The surface this nanobody covers on its target, a head decoration protein from Eubacteriales, is made mostly of loops. They present backbone groups, small side chains and a few acidic residues to the binder's three recognition loops, CDR1, CDR2 and CDR3.

Target sequence: MSKRLDENLGTVGYDGLIVTNEPVADVVTVTLAASQGVLARGTVITGTAGGEMSAAAAALAATKAVYILADETDTGTGAAVTATAYRTGHFARNKLSTDGSYTLVAADEEIMRNAGILLSDALDY

Starting nanobody: QVQLVESGGGLVQAGGSLRLSCAASGRTSRTAAMGWFRQAQGKEREFVATIFGFSKSTYYTNSVKGRFTISRDDATNTVYLQMNSLKPEDTAIYYCAAAERNYKDKVGDEDAYDYWGQGTQVTVSS

Predicted structure:
Amino acid sequence: MSKRLDENLGTVGYDGLIVTNEPVADVVTVTLAASQGVLARGTVITGTAGGEMSAAAAALAATKAVYILADETDTGTGAAVTATAYRTGHFARNKLSTDGSYTLVAADEEIMRNAGILLSDALDY
Amino acid sequence: QVQLVESGGGLVQAGGSLRLSCAASGRTSRTAAMGWFRQAQGKEREFVATIFGFSKSTYYTNSVKGRFTISRDDATNTVYLQMNSLKPEDTAIYYCAAAERNYKDKVGDEDAYDYWGQGTQVTVSS
């Protein structure tokens, strides 16, 4: 093992969003469109690559970027804001959010899997 | 931080229409959603409809789908509930509510809403 031992044992994050360390939850900086209110950690965000991301409100498009918001972010007013997001990783399906009650469907999950975002059902404690 | 003022309630005959308004003031651009709940006498408050501020996606409880329409005017920070084909069972106090955060599967959960108006009475006579 080239990493610390605890990184290779599989871990469940404090809030249960990250199911395991495989694949690695790789972080990047993204831009969020303003005026979306406060977006929770675990929000599925999508948009044109390199552009402004919005909380998913409908079926994902295979031609758009998709990420999982890493930190609760106040999107403010007027100007787009920067945020930290996961571009890959293994996440608990039941810990994800959208712009409301839109529920991800199998086609969305396949788009996410092709982007390196794996979902599974994790039991809540 | 967000103040909500309802108007438009009143008495209407069954089959009639009524339009509720909810004017928001304060930090309205920080709200993810605005919507309506209602409480009939002797019952728990129940979800009616919500509209999201950015996407404008709308959600309705089943008993009002096709009869009620929620909309939002961003220029005035006002949310409307157009209520058509009213029935006596729609009689209730209608509350405007606003949520700062998007939460999975909580559109109909009053705990997801941070700000509330004082309510406006809607009475539908049979």

Residues are numbered sequentially along each chain, with no antibody numbering scheme. Every structure and every change in binding described here is a computer prediction, and none has been observed in an experiment. Each trial mutates the baseline, meaning the best design so far, and is compared with it. Mutations are always in the binder, and target residues are marked as such.

Problem: What happens when CDR3 receives N to F at position 102 and K to T at position 104?

Solution: The pair is expected to hurt. In the baseline, N102 hydrogen-bonds to target T43 and the backbone of target V38, A40 and T98, while K104 rests against target L96. The variant cannot be placed reliably on the target. Phenylalanine lacks asparagine's hydrogen-bonding amide, a plausible cause, though either mutation could contribute.

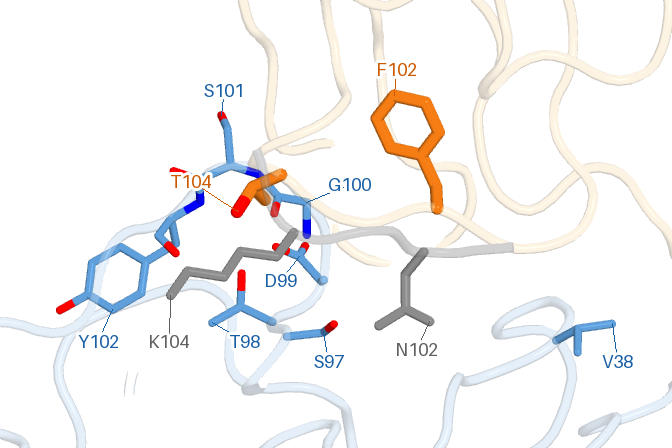
N to F at position 102 and K to T at position 104 are overlaid on the baseline pose, with old side chains gray, new ones orange, and target residues including V38, T98 and D99 blue. Only one of the repeated predictions is pictured each time, with dashes for its possible hydrogen bonds; the text goes by what most predictions agree on, which may be fewer bonds.

Problem: How does the design fare with F to Y at position 52, G to H at position 53 and F to Y at position 54 in CDR2, plus V to P at position 107 in CDR3?

Solution: The predicted effect is positive, and all four enter the baseline. Y52 keeps the ring's contacts with target D99 and G100, reaches target S101 and adds a hydrogen bond to the target's G100 backbone. Y54 still lies against target A33, Q36 and S54, while H53 and P107 only graze the surface. The new hydroxyl at 52 may matter, but the trial does not isolate it.

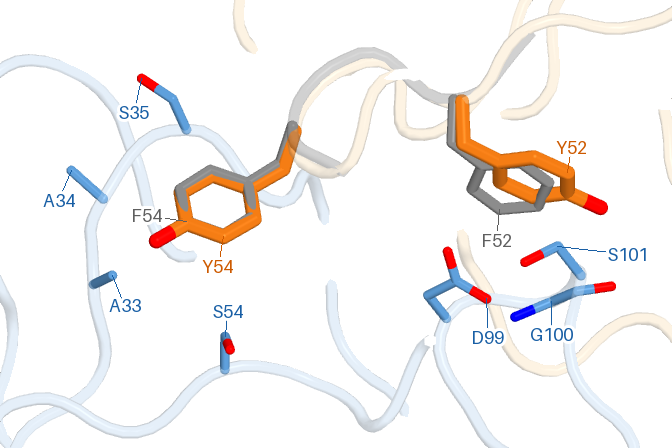
F to Y at positions 52 and 54 is shown with target A33, S35, S54, D99 and G100.

Problem: What does Y to L at position 59, in CDR2, do?

Solution: It is expected to help and is carried forward. Tyrosine brushes target S101 and Y102, and the smaller leucine brushes only the former. Elsewhere, binder R30 loses its packing against target D74. These contacts do not explain the gain.

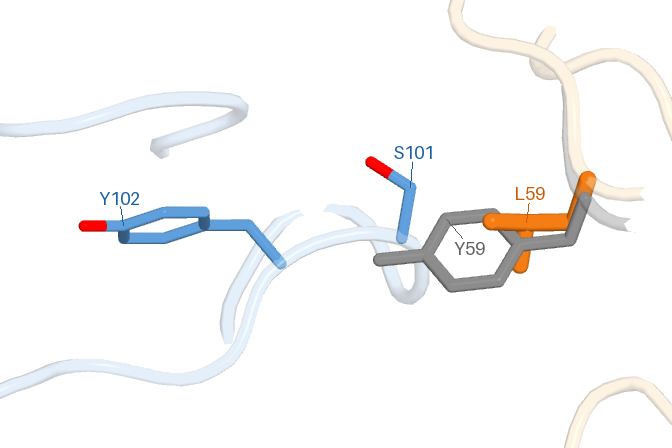
Y to L at position 59 appears beside target S101 and Y102.

Problem: Suppose CDR2 takes S to Y at position 57 and L to W at position 59, while CDR3 takes N to T at position 102 and Y to F at position 103. What follows?

Solution: The predicted effect is strongly negative. S57, L59 and Y103 have only glancing contacts in the baseline, whereas N102 sits against target L39 and D99 amid its hydrogen bonds. Threonine is polar but may lack the reach to replace it. With no dependable pose for the variant, that remains a guess.

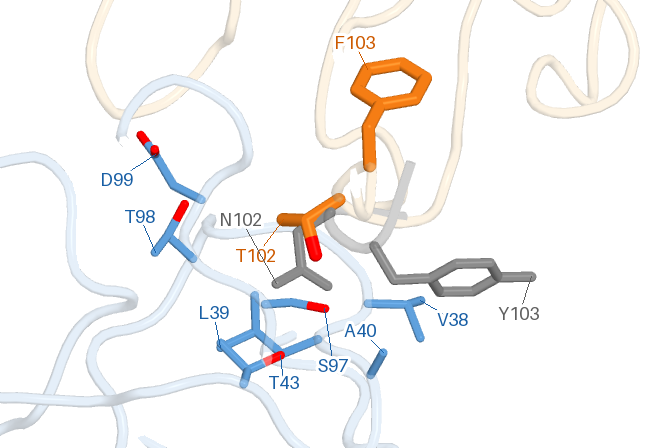
N to T at position 102 and Y to F at position 103 are drawn with target L39, A40, T43 and T98.

Problem: What comes of combining S to K at position 29, Y to W at position 54, E to L at position 100 and N to K at position 102?

Solution: This set is expected to hurt badly. The baseline has S29 against target G76 and T77, Y54 against the patch around target Q36, and E100 paired backbone to backbone with target V38. No trustworthy arrangement emerges for the variant. A long, charged lysine may fit poorly among N102's partners, but four mutations share the result.

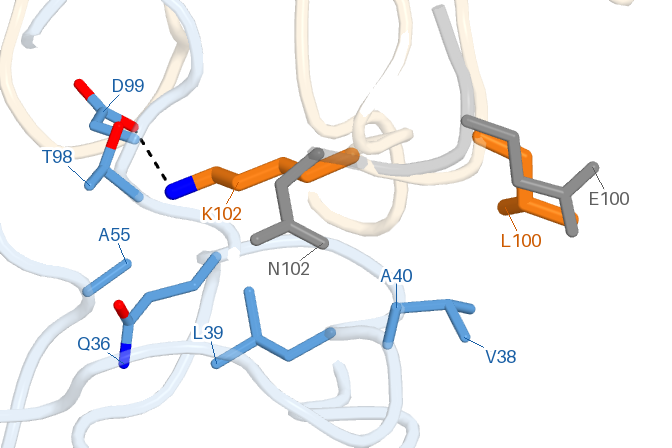
N to K at position 102 and E to L at position 100 are shown near target V38, L39, A40 and D99.

Problem: How does T to Y at position 31, in CDR1, compare with the baseline?

Solution: The predicted effect is about neutral, so T31 stays. Both residues merely skim target Q36 and G37, and the large ring apparently finds nothing more to hold.

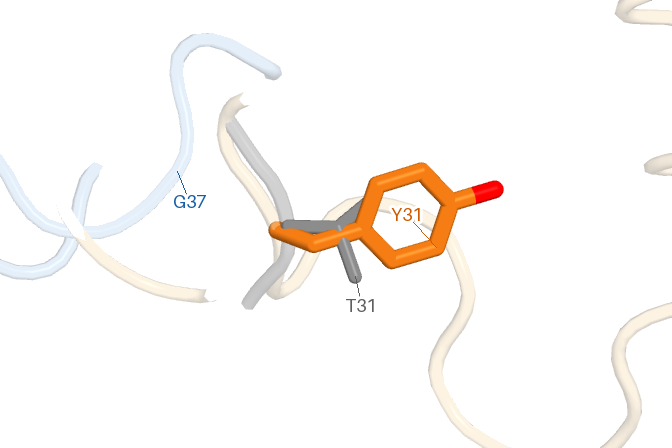
T to Y at position 31 is seen next to target G37.

Problem: What is the effect of R to Y at position 101, in CDR3?

Solution: It is expected to hurt greatly. R101 lies against target V38 and forms a salt bridge with target E72, and with tyrosine the binder has no reliable placement. Since this mutation stands alone, it shows that the position matters. The likely reason is that a neutral ring cannot replace the pairing of opposite charges.

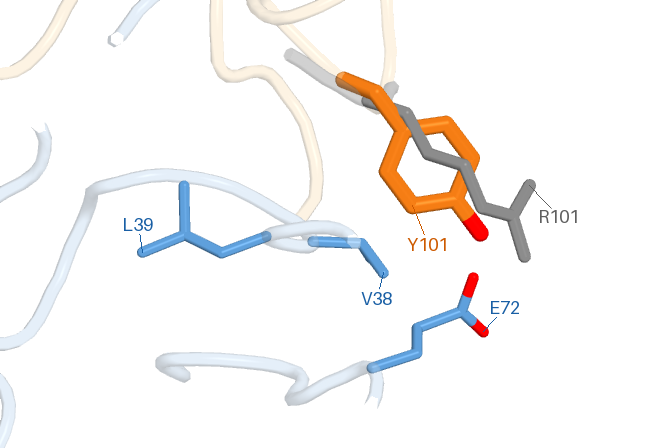
R to Y at position 101 is overlaid on the baseline pose by target V38, L39 and E72.

Problem: What if CDR1 takes A to H at position 32 and A to S at position 33?

Solution: The pair is expected to help, and both join the baseline. Where alanine only grazes target Q36 and G37, H32 hydrogen-bonds to the backbone of target Q36 and D99 and presses against the latter. Binder K104 also picks up target K95. S33 makes no lasting target contact, so histidine bridging two target loops is the likelier explanation, although serine could act indirectly.

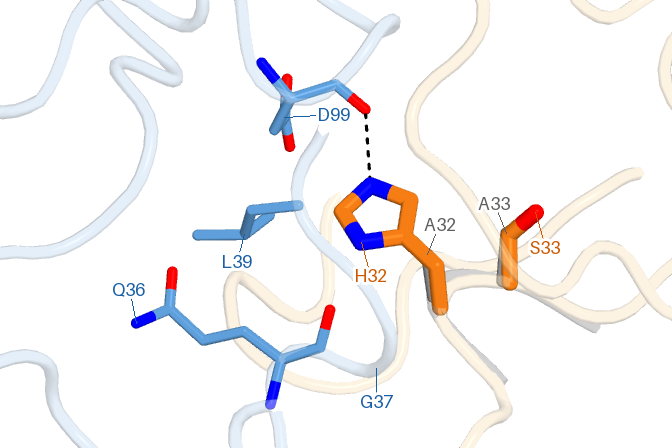
A to H at position 32 and A to S at position 33 appear with target Q36, G37, L39 and D99.

Problem: Consider S to K at position 29, Y to G at position 54, S to I at position 57 and P to L at position 107. How do they fare together?

Solution: Their predicted effect is large and negative, and the variant's pose is uncertain. Glycine removes the ring that covers target A33, Q36 and S54, and isoleucine lacks the hydroxyl of S57, which now hydrogen-bonds to target S101. Either loss could matter, as could replacing S29 beside target T77 or P107 near target G100.

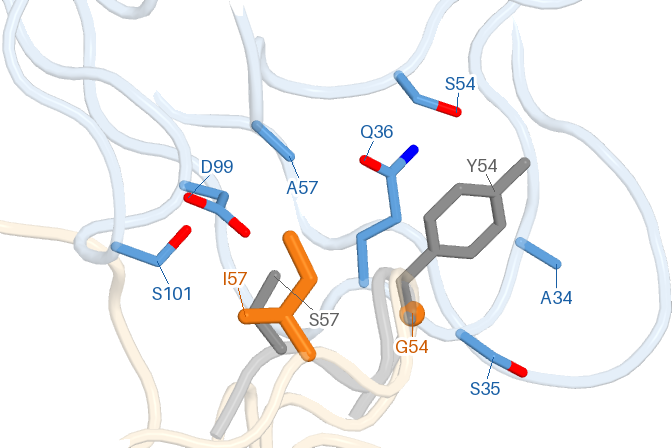
Y to G at position 54 and S to I at position 57 are drawn with target Q36, S54, D99 and S101.

Problem: What results from H to A at position 32, Y to R at position 54, N to Y at position 102 and A to V at position 112?

Solution: The combination is expected to hurt severely. It replaces two hydrogen-bonding side chains that meet target D99, those of H32 and N102, along with the Y54 ring. A112 has no stable target contact. Losing several anchors at once may be why no convincing complex is predicted.

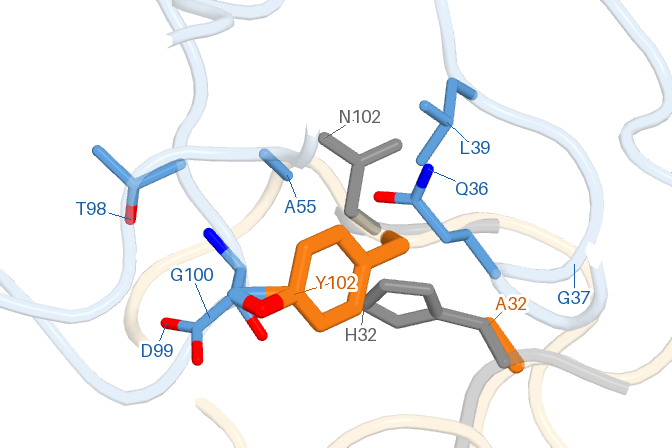
N to Y at position 102 and H to A at position 32 are shown among target Q36, L39, T98 and D99.

Problem: How does the binder respond to S to G at position 29, H to M at position 32, S to R at position 57 and P to L at position 107?

Solution: The predicted effect is strongly negative, and the binder shifts on the target. M32 keeps none of histidine's hydrogen bonds, G29 only brushes target T77, and L107 stays marginal. R57 trades serine's hydrogen bond to target S101 for packing there and a bond to the target's A57 backbone. Binder N102 and K104 also lose their packing against target D99 and K95, respectively. The new bond apparently cannot offset these losses.

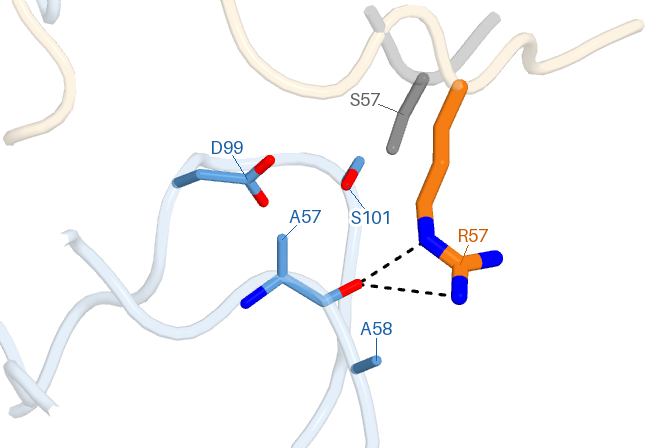
S to R at position 57 is seen with target A57, A58, D99 and S101.

Problem: What about H to A at position 32, H to W at position 53, L to Y at position 59 and N to Y at position 102?

Solution: These are expected to hurt a great deal. H53 and L59 touch the target only lightly, whereas H32 and N102 both bond to its backbone. The latter two are therefore the main suspects, though the variant's placement is too uncertain to reveal new contacts.

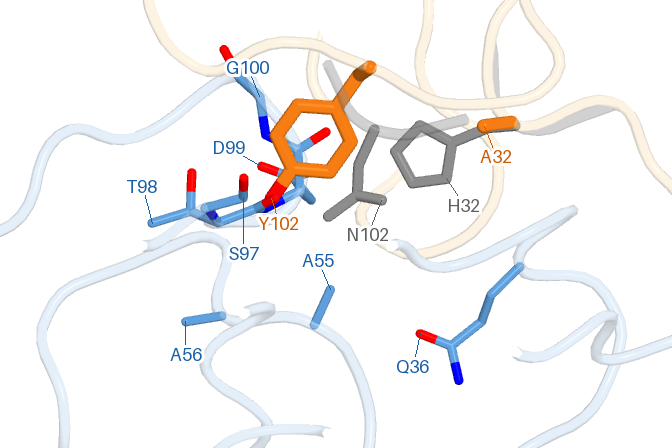
N to Y at position 102 and H to A at position 32 are overlaid on the baseline pose near target Q36, T98 and D99.

Problem: What does Y to H at position 54, in CDR2, do alone?

Solution: It is expected to make little difference, and Y54 remains. Histidine keeps the contact with target Q36, gives up target A33, and exchanges packing against target S54 for a hydrogen bond. The polar gain may balance the smaller ring's reduced coverage.

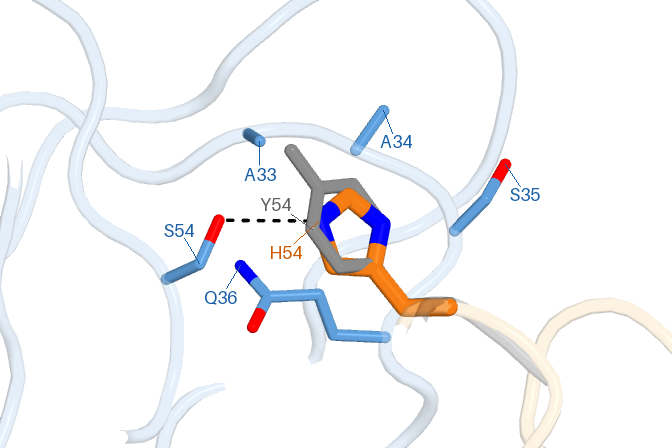
Y to H at position 54 appears beside target A33, Q36 and S54.

Problem: CDR1 takes R to H at position 27 and R to G at position 30, and CDR3 takes R to M at position 101 and N to W at position 102. What is the outcome?

Solution: A large negative effect is predicted. R27 has no persistent target contact, but R30 and R101 form salt bridges with target D74 and E72. Both charges disappear along with the N102 amide, which plausibly explains why the variant has no dependable pose.

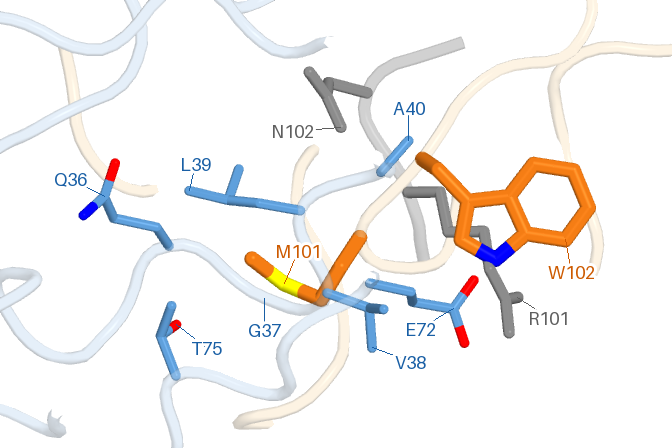
N to W at position 102 and R to M at position 101 are overlaid on the baseline pose with target V38, L39, A40 and E72.

Problem: How does Y to W at position 54 fare by itself?

Solution: It is expected to hurt. Tryptophan covers the same target residues as tyrosine, A33, Q36 and S54, so its bulk recruits no new partner. Meanwhile binder Y103 gains target A40 and binder K104 loses target K95. These contacts give no clear cause.

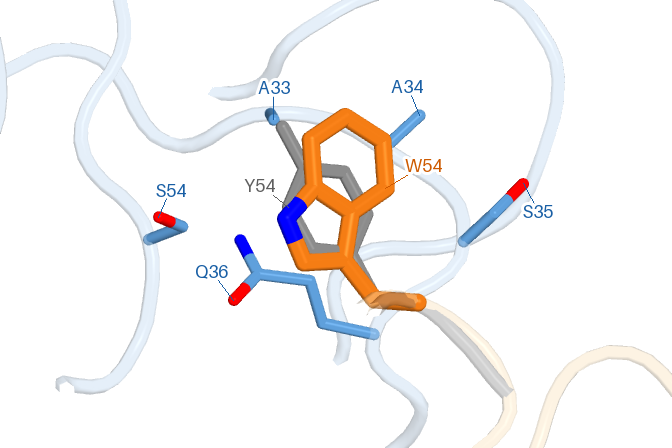
Y to W at position 54 is drawn with target A33, S35, Q36 and S54.

Problem: What happens when S to Y at position 55, in CDR2, accompanies R to Y at position 101?

Solution: The predicted effect is strongly negative, with no reliable pose. In the baseline, S55 hydrogen-bonds to target D99 and R101 pairs with target E72. The mutation at 101 is already very costly alone, so this trial says little about position 55.

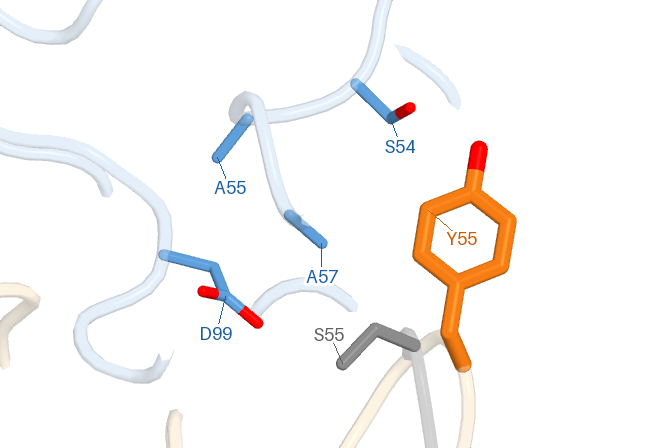
S to Y at position 55 is overlaid on the baseline pose near target S54, A55, A57 and D99.

Problem: What is the effect of T to Q at position 31, in CDR1?

Solution: It is expected to help, and Q31 is kept. Like threonine, glutamine skims target Q36 and G37, and it also reaches target S35. A flexible polar side chain may suit this edge, but such light contacts do not establish why.

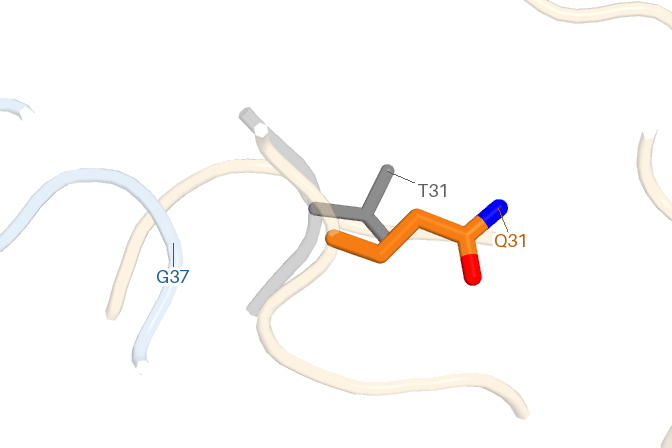
T to Q at position 31 is shown next to target G37.

The best design overall carries Q31, H32, S33, Y52, H53, Y54, L59 and P107, and together their predicted effect relative to the start is strongly positive.

Final nanobody: QVQLVESGGGLVQAGGSLRLSCAASGRTSRQHSMGWFRQAQGKEREFVATIYHYSKSTLYTNSVKGRFTISRDDATNTVYLQMNSLKPEDTAIYYCAAAERNYKDKPGDEDAYDYWGQGTQVTVSS

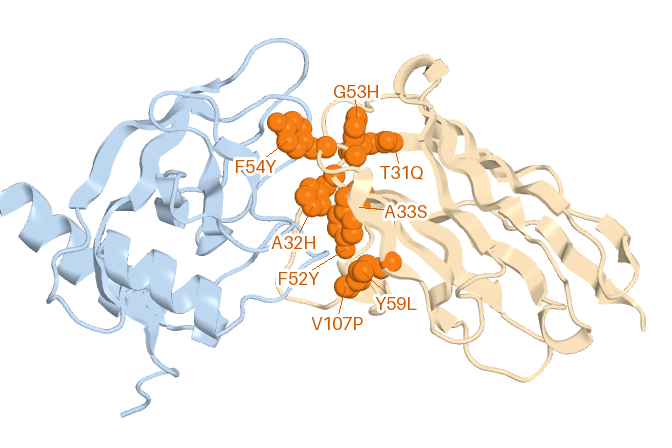
The whole final complex is shown with the target pale blue, the binder pale orange, and side chains that differ from the start as orange spheres.

Against this target, the predictions favor a binder that hydrogen-bonds to loop backbone and meets acidic residues with positive charge. In CDR3, they favor arginine at 101 for target E72, backbone pairing from E100 to target V38, and the compact amide of N102 among target A40, T43 and T98. Every variant replacing N102 is expected to hurt, though each also carries other mutations. In CDR1, R30 pairs with target D74, H32 (introduced with S33) links the backbone of target Q36 and D99, and glutamine is preferred at 31.

In CDR2, the favored design places Y52 against target G100 and small hydroxyl side chains at 55 and 57 beside target D99 and S101. Leucine is preferred over tyrosine at 59, and tyrosine and histidine serve about equally at 54. The predictions argue against tryptophan at 54, against trading the charge at 101 for a ring, and against combinations that strip the hydrogen-bonding side chains from 32 or 102.